Student: How does a nanobody grip a site that mixes exposed charges with oily patches? The target is a MoaD/ThiS family protein.

Target sequence: MMRIILNAFSFLRDTLRLQGIEPIEAPMEITPPCDVHTLIATLGLKPEEVEAVFINRVVMPKETLLKDNDRVALLPPGTPGSYRLMLGIKDASGA

Starting nanobody: EVQLVESGGGVVQPGGSLRLSCAASGSISTFDVMAWYRQAPGKQRELVALIRRSGISKSADSVKGRFTISRVNAKDTVYLQMNSLRPEDTALYYCYMENEKIWGADRYWGQGTLVTVSS

Here is the predicted structure of the unmutated complex.
Amino acid sequence: MMRIILNAFSFLRDTLRLQGIEPIEAPMEITPPCDVHTLIATLGLKPEEVEAVFINRVVMPKETLLKDNDRVALLPPGTPGSYRLMLGIKDASGA
Amino acid sequence: EVQLVESGGGVVQPGGSLRLSCAASGSISTFDVMAWYRQAPGKQRELVALIRRSGISKSADSVKGRFTISRVNAKDTVYLQMNSLRPEDTALYYCYMENEKIWGADRYWGQGTLVTVSS
Repeated sequence: MMRIILNAFSFLRDTLRLQGIEPIEAPMEITPPCDVHTLIATLGLKPEEVEAVFINRVVMPKETLLKDNDRVALLPPGTPGSYRLMLGIKDASGA
Repeated sequence: EVQLVESGGGVVQPGGSLRLSCAASGSISTFDVMAWYRQAPGKQRELVALIRRSGISKSADSVKGRFTISRVNAKDTVYLQMNSLRPEDTALYYCYMENEKIWGADRYWGQGTLVTVSS
């Protein structure tokens, strides 16, 4: 088992809350190996409901394997074009 | 710091109605999500209903058709209209508001108002 910190955004938060899943800075145990596709399925979300993924403040493909203590943010479709800039501003490390 | 004050709780008979109010000390038009949660003794706190800044609202299946969340931005107040109350609705009801962030949220909770449904 490994632990991640789950964050969902916008309508994904509503969906998870109604399922009884905490969507904000929520520790979650997962069974490795686990990529983001598998995480989405585990949460009961449809693939089309998640447009973008941030792992440790870096936009990553859904094929990325999750690691212990990863901070994962899931974003729905319809995010404004300027949103990538806002999401990337906090990654001053150049990661 | 925004403060949230709930009112309107009380004791009602099954089938009765109550209207909960949540008055905010600041403008509610700035929050992304406003919601009501409840916690019965010995149970985990659960979402009852939410309303987004856009006006879109959602409710838990257990209260669907019976409870309606609403807001009046000019009064900085969020409401929960509870109809057809059942004993299982007995709980402490919390007002909740948040501003969304990618890495969390700014979260604000009221102290709760007690609803008791008994004959």

Tutor: It has to pair the charges and cover the patches at once. The target's helical face presents R13, D14 and R17 among F11 and L18, while its strands offer N7, F9, R71 and A73. The nanobody meets the helical face with CDR2, CDR3 and a little framework, and CDR3 also reaches the strands. All structures and outcomes here are computed, not measured. Numbering runs sequentially along each chain.

Student: What does L50D in CDR2 do?

Tutor: Predicted binding is much weaker. The binder's L50 rests against the target's D14, and with aspartate there the complex has no reliable predicted arrangement. Placing one negative charge beside another is a likely cause.

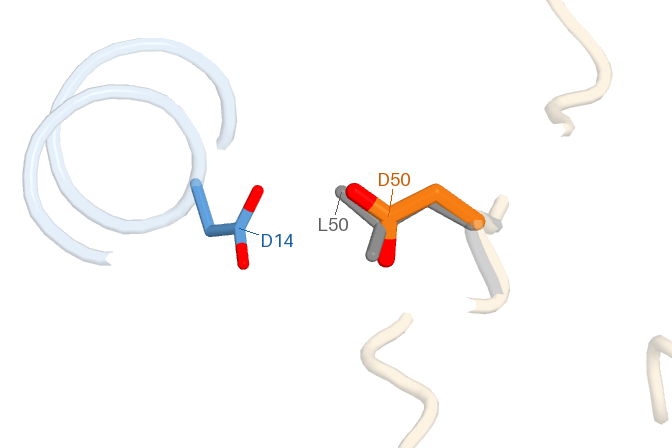
L50D is overlaid on the parent's pose near target D14, with the old side chain gray, the new one orange and target residues blue. Here and below, any dashes link polar atoms that lie close in one sampled model; the text follows the consensus of the predictions, so the two can differ.

Student: And V33L+R53I, in CDR1 and CDR2?

Tutor: The pair is predicted to be harmless, with no clear gain. The binder's V33 grazes target R17, and leucine only brushes R17 and D14. Neither side chain at 53 holds a steady contact. The parent sequence, meaning the best so far, stays as it is.

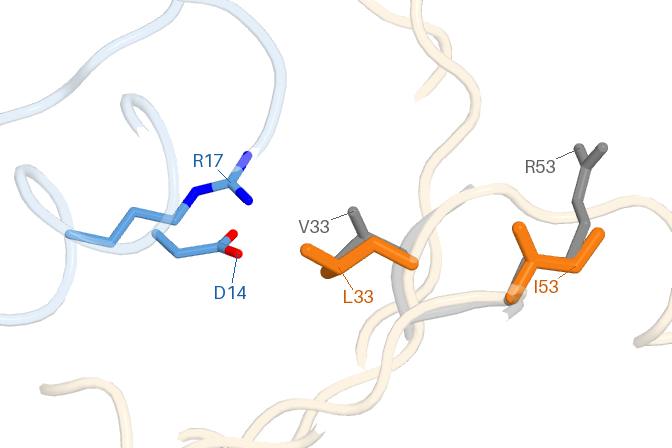
V33L+R53I is shown with target D14 and R17.

Student: What about R52Q+I102L, in CDR2 and CDR3?

Tutor: This variant is expected to be a much weaker binder, and its placement is uncertain. The binder's R52 forms a salt bridge with target D14, hydrogen bonds to the S10 backbone and lies against S10 and F11, whereas I102 only skims N7, F9 and A73. Losing the arginine is the more plausible cause, but the mutations are not separated.

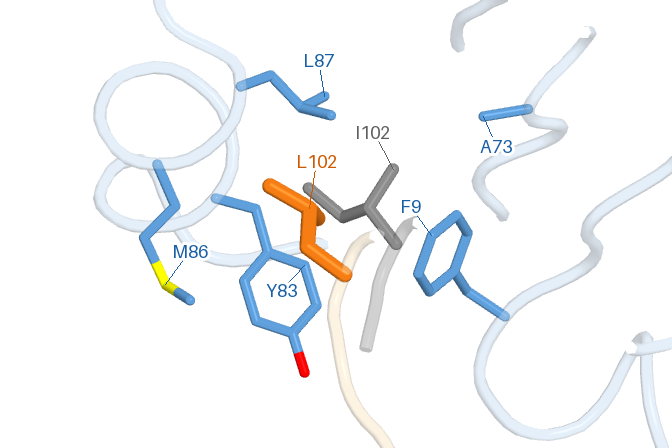
I102L is shown with target F9, A73, Y83, M86 and L87.

Student: How does L50K fare?

Tutor: It is predicted to be very harmful. Lysine might seem a natural partner for target D14, yet no dependable pose emerges. D14 already pairs with the binder's R52, so another positive charge may crowd that arrangement.

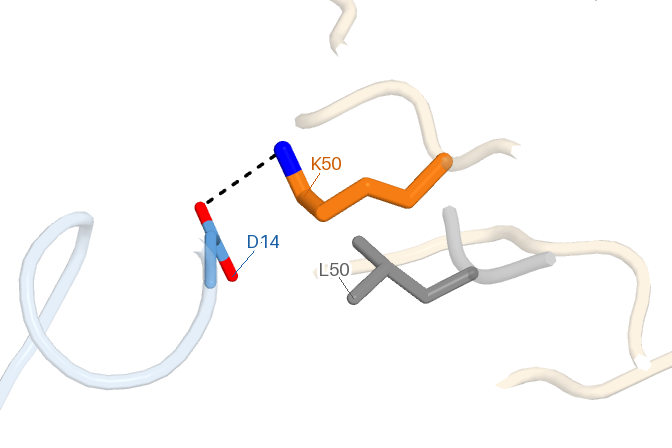
L50K is shown beside target D14.

Student: What happens with G104K in CDR3?

Tutor: Predicted binding is stronger, and this becomes the parent sequence. The glycine's backbone hydrogen bonds to target N7 and R13, while lysine only lightly touches R13 and I24. The binder's A105 and R107 also leave I24, and W103 eases off R71. These losses do not explain the gain, though replacing a flexible glycine may change the loop's preferred shape.

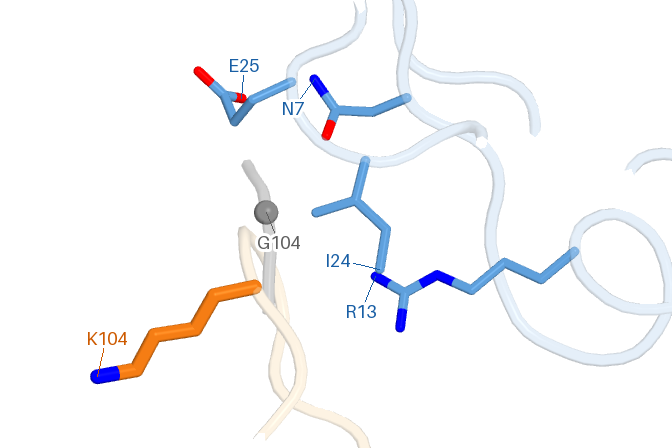
G104K is shown with target N7, R13, I24 and E25.

Student: And K101Y, in the same loop?

Tutor: It is predicted to be helpful and is carried forward. Both residues hydrogen bond to target R13 through their backbone, but the neighbors change: binder E100 now rests on F9, and I102 on L75 and L85. Tyrosine may settle the loop against this hydrophobic surface, and it also removes a positive charge near R13.

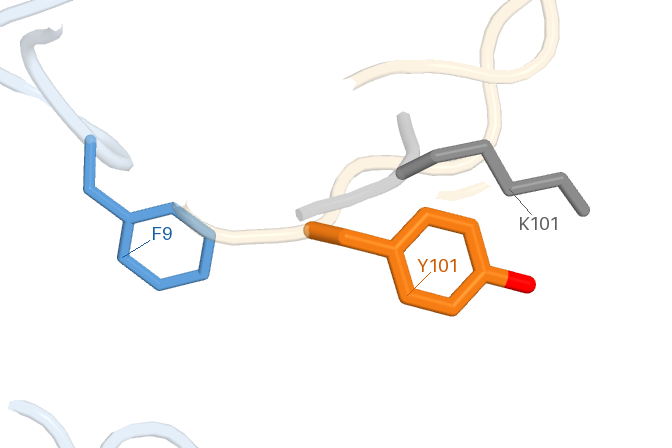
K101Y is shown with target F9.

Student: What does R52K do?

Tutor: The variant is expected to be a far weaker binder. Lysine keeps the salt bridge to target D14 but loses the S10 backbone hydrogen bond and the contact with S10 and F11. Charge alone appears insufficient. Arginine's flat guanidinium group can donate hydrogen bonds in several directions while lying against a neighbor.

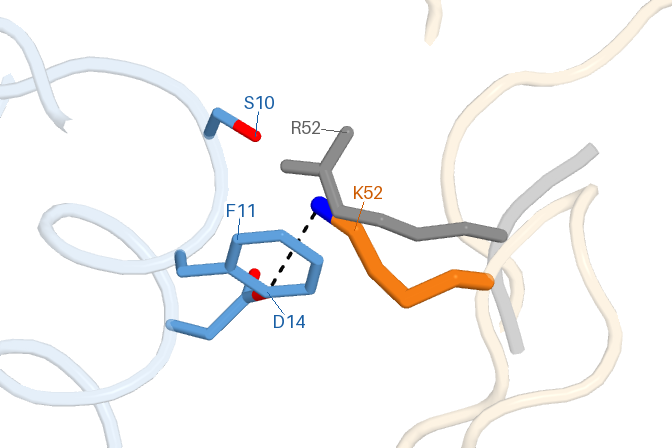
R52K is shown with target S10, F11 and D14.

Student: What about W103L in CDR3?

Tutor: Predicted binding is much weaker. In this parent sequence, tryptophan spreads over target N7, F54, R57, R71, V72, A73 and I89. Leucine reaches only N7 and L87, and the recent contacts of binder E100 and I102 with F9, L75 and L85 disappear. A small branched side chain seems unable to stand in for a broad ring.

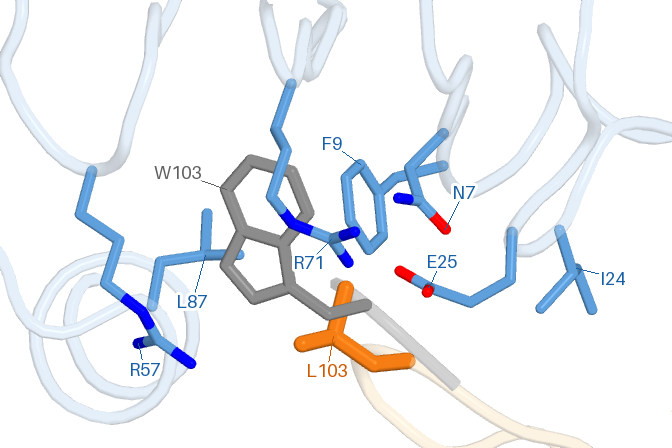
W103L is shown with target N7, F9, I24, E25, R57, R71 and L87.

Student: And R52S?

Tutor: It is predicted to be strongly harmful, leaving the binder without a trustworthy position. Serine is uncharged and probably too short to span target S10, F11 and D14 as arginine does.

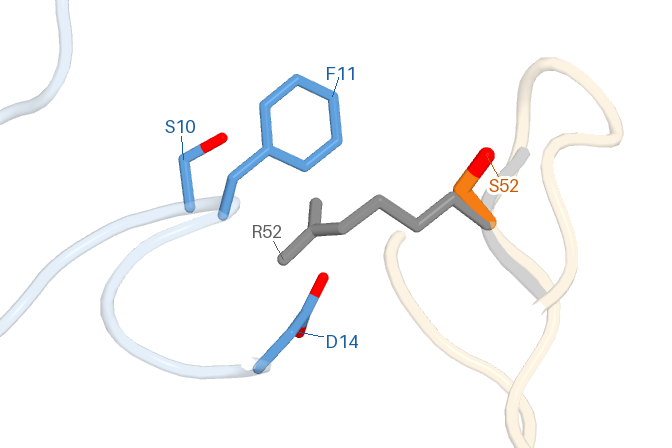
R52S is overlaid on the parent's pose with target S10, F11 and D14.

Student: How does Y96F+W103Y, both in CDR3, turn out?

Tutor: It is expected to be a stronger binder, and both mutations enter the parent sequence. Phenylalanine at 96 gives up the hydrogen bond to target R17 and merely grazes it. Tyrosine at 103 keeps N7, R57, R71 and A73 but lets go of F54, V72 and I89. Binder E98 also loses its salt bridge to R13. A ring with a hydroxyl may suit this partly polar patch, but the contacts do not account for the gain, and neither mutation can be credited alone.

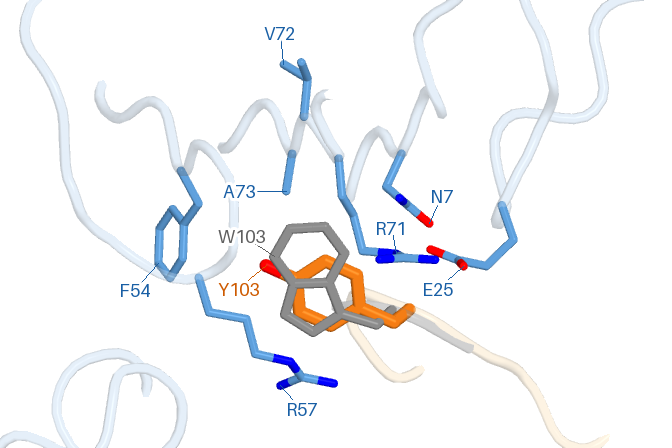
W103Y is shown with target N7, E25, F54, R57, R71, V72 and A73.

Student: What about R52Y?

Tutor: Predicted binding is far weaker, with no settled pose. Tyrosine could in principle hydrogen bond and lie against target F11, but it has no positive charge to offer D14.

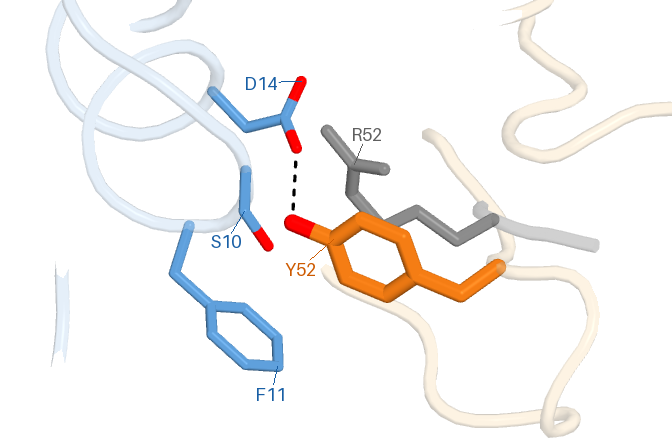
R52Y is shown with target S10, F11 and D14.

Student: And L50N+I102Y?

Tutor: Together they are predicted to be very harmful. Asparagine at 50 gains a hydrogen bond to target D14. Tyrosine at 102 keeps the isoleucine's contact with F9 and backbone hydrogen bond to R13, but loses L75. Binder Y103 shifts from R71 and A73 toward F9, and E100 leaves F9. The larger ring may displace the loop, though either mutation could be responsible.

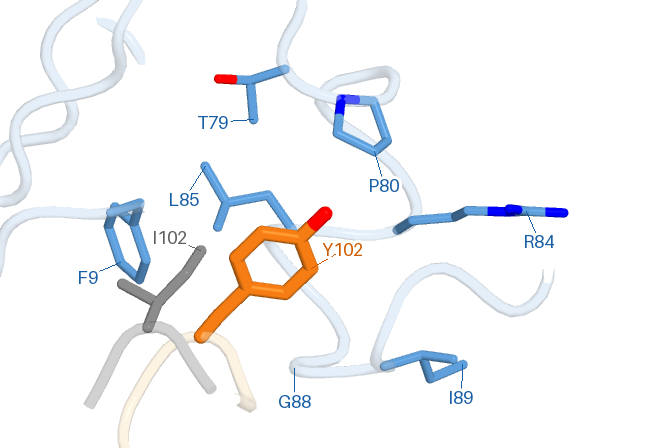
I102Y is shown with target F9, T79, P80, R84, L85, G88 and I89.

Student: What does R52F give?

Tutor: This variant is expected to be a much weaker binder, and where it would sit is unclear. Phenylalanine can form neither the salt bridge to target D14 nor the hydrogen bond to S10, and any ring contact with F11 apparently cannot compensate.

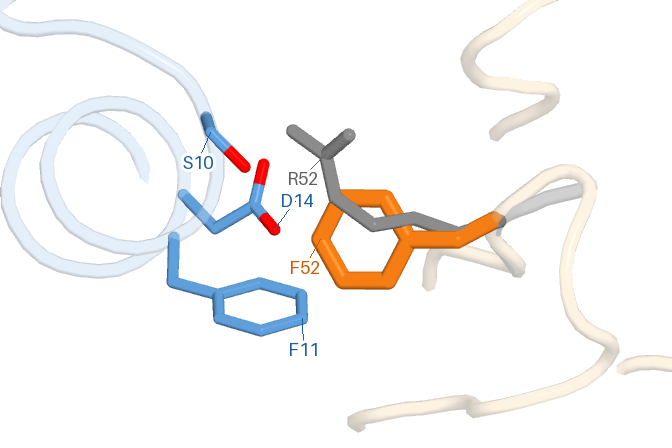
R52F is overlaid on the parent's pose with target S10, F11 and D14.

Student: How about L50H?

Tutor: Predicted binding is weaker. Histidine lies against target D14 just as leucine does, so the contacts offer little explanation. Its rigid, polar ring may fit the space less comfortably.

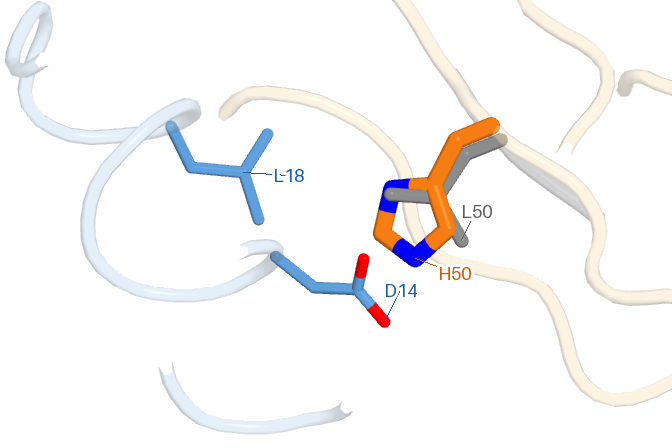
L50H is shown with target D14 and L18.

Student: And Y103N+R107K in CDR3?

Tutor: The combination is predicted to be highly harmful. Lysine at 107 preserves the salt bridge to target E22 and, like arginine, sits near the positive R17. Asparagine at 103 abandons R57, R71 and A73 and only brushes N7, I24 and E25. That points to the lost ring, in line with W103L, without isolating it.

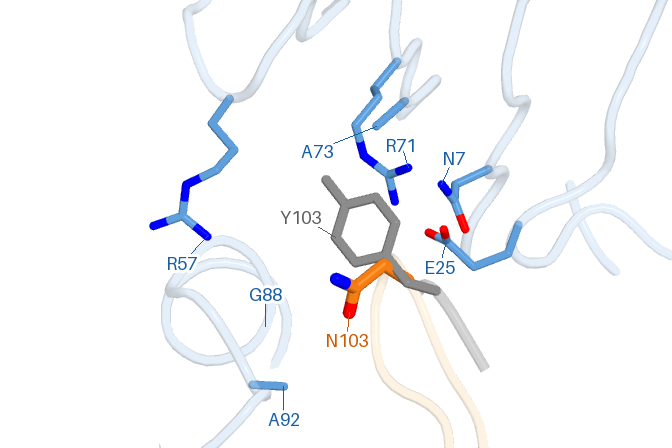
Y103N is shown with target N7, E25, R57, R71, A73, G88 and A92.

Student: What happens with K58V+E100H, in CDR2 and CDR3?

Tutor: Predicted binding is much weaker, and no reliable complex emerges. The binder's K58 leans on target L18, while E100 covers F9 and forms a salt bridge with R13. Valine shortens the reach and histidine removes the negative charge, so either could matter.

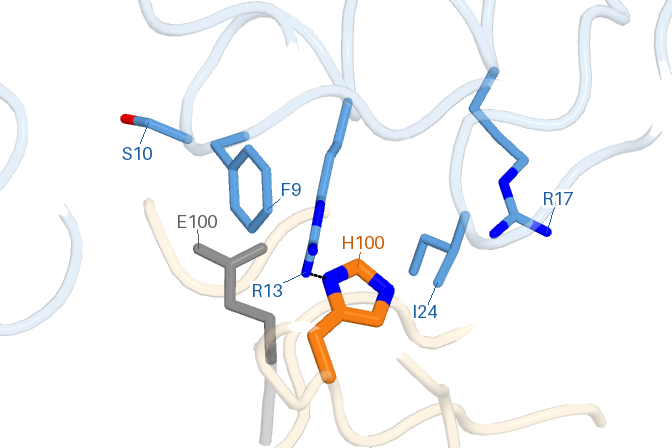
E100H is shown with target F9, S10, R13, R17 and I24.

Student: What about S59D in CDR2?

Tutor: Predicted binding is essentially unchanged, and the mutation is not kept. Serine and aspartate both just graze target L18. A position at the rim can probably leave a new charge in water.

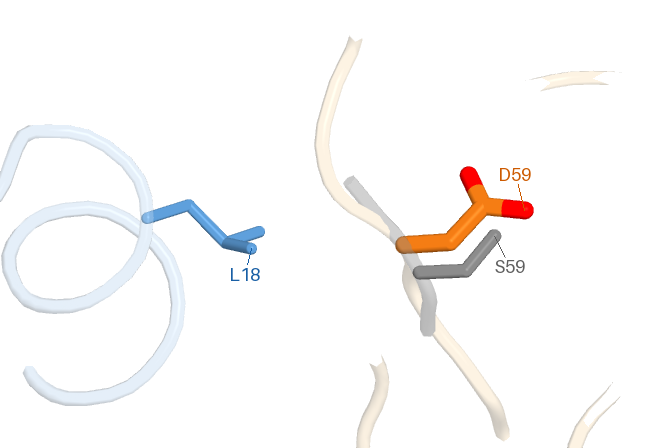
S59D is shown beside target L18.

Student: And Y101K+Y103W?

Tutor: It is expected to be a far weaker binder. Both positions return to their starting residues. Lysine keeps the backbone hydrogen bond to target R13, and tryptophan adds F54 and V72 to what tyrosine touches, so wider contact does not guarantee a better prediction. The result fits the earlier gain from K101Y, but each mutation's share is unknown.

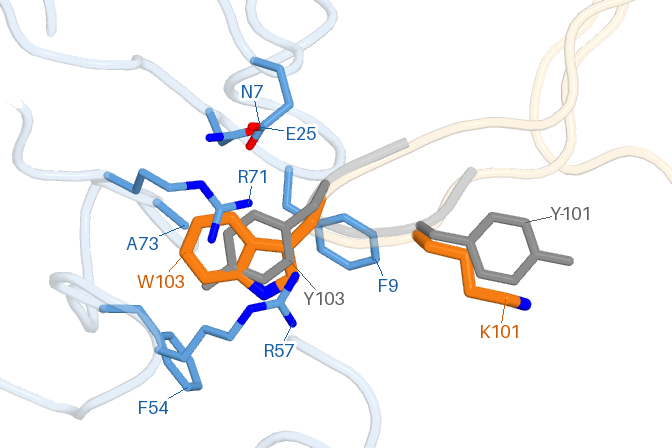
Y101K+Y103W is shown with target N7, F9, E25, F54, R57, R71 and A73.

Student: What does L50S do?

Tutor: It is predicted to be harmful. Serine scarcely reaches target D14, and a new hydrogen bond from binder K58 to T15 does not make up the difference. Leucine may supply nonpolar bulk beside the R52–D14 salt bridge, which would fit the losses with charged and polar replacements alike.

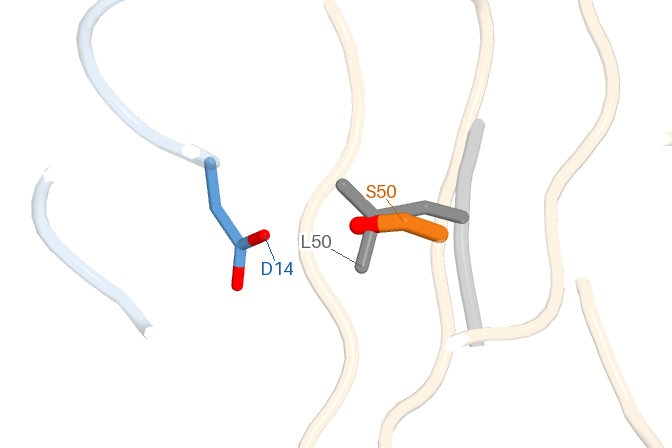
L50S is shown beside target D14.

Student: Which design comes out best overall?

Tutor: The one carrying Y96F+K101Y+W103Y+G104K, all in CDR3. It is expected to be a much stronger binder than the start, and its interface is predicted with confidence.

Final nanobody: EVQLVESGGGVVQPGGSLRLSCAASGSISTFDVMAWYRQAPGKQRELVALIRRSGISKSADSVKGRFTISRVNAKDTVYLQMNSLRPEDTALYYCFMENEYIYKADRYWGQGTLVTVSS

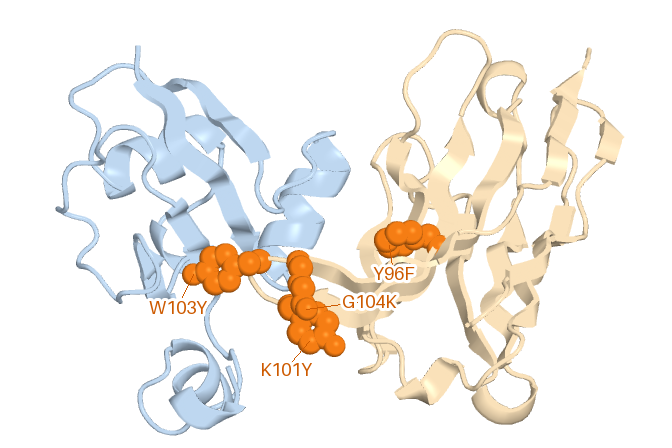
The final complex is shown with the target pale blue, the binder pale orange and the side chains that differ from the start as orange spheres.

Student: So what does this target want from a binder?

Tutor: On the helical face, the predictions favor arginine at binder position 52, engaging target S10, F11 and D14, with leucine beside it at 50. Binder L47, I56 and K58 cover F11 and L18, while E98, E100 and R107 pair with target R17, R13 and E22, respectively, though none of these is tested alone.

Toward the strands, they favor an aromatic ring at 103, with tyrosine in the best design alongside phenylalanine at 96. They also favor tyrosine at 101 and lysine at 104, possibly for loop shape, with I102 lying on target F9 and L75. Positions 33, 53 and 59 appear tolerant of the changes tried. The predictions argue against replacing R52, even with lysine, putting charged or polar residues at 50, or trading the ring at 103 for a small side chain.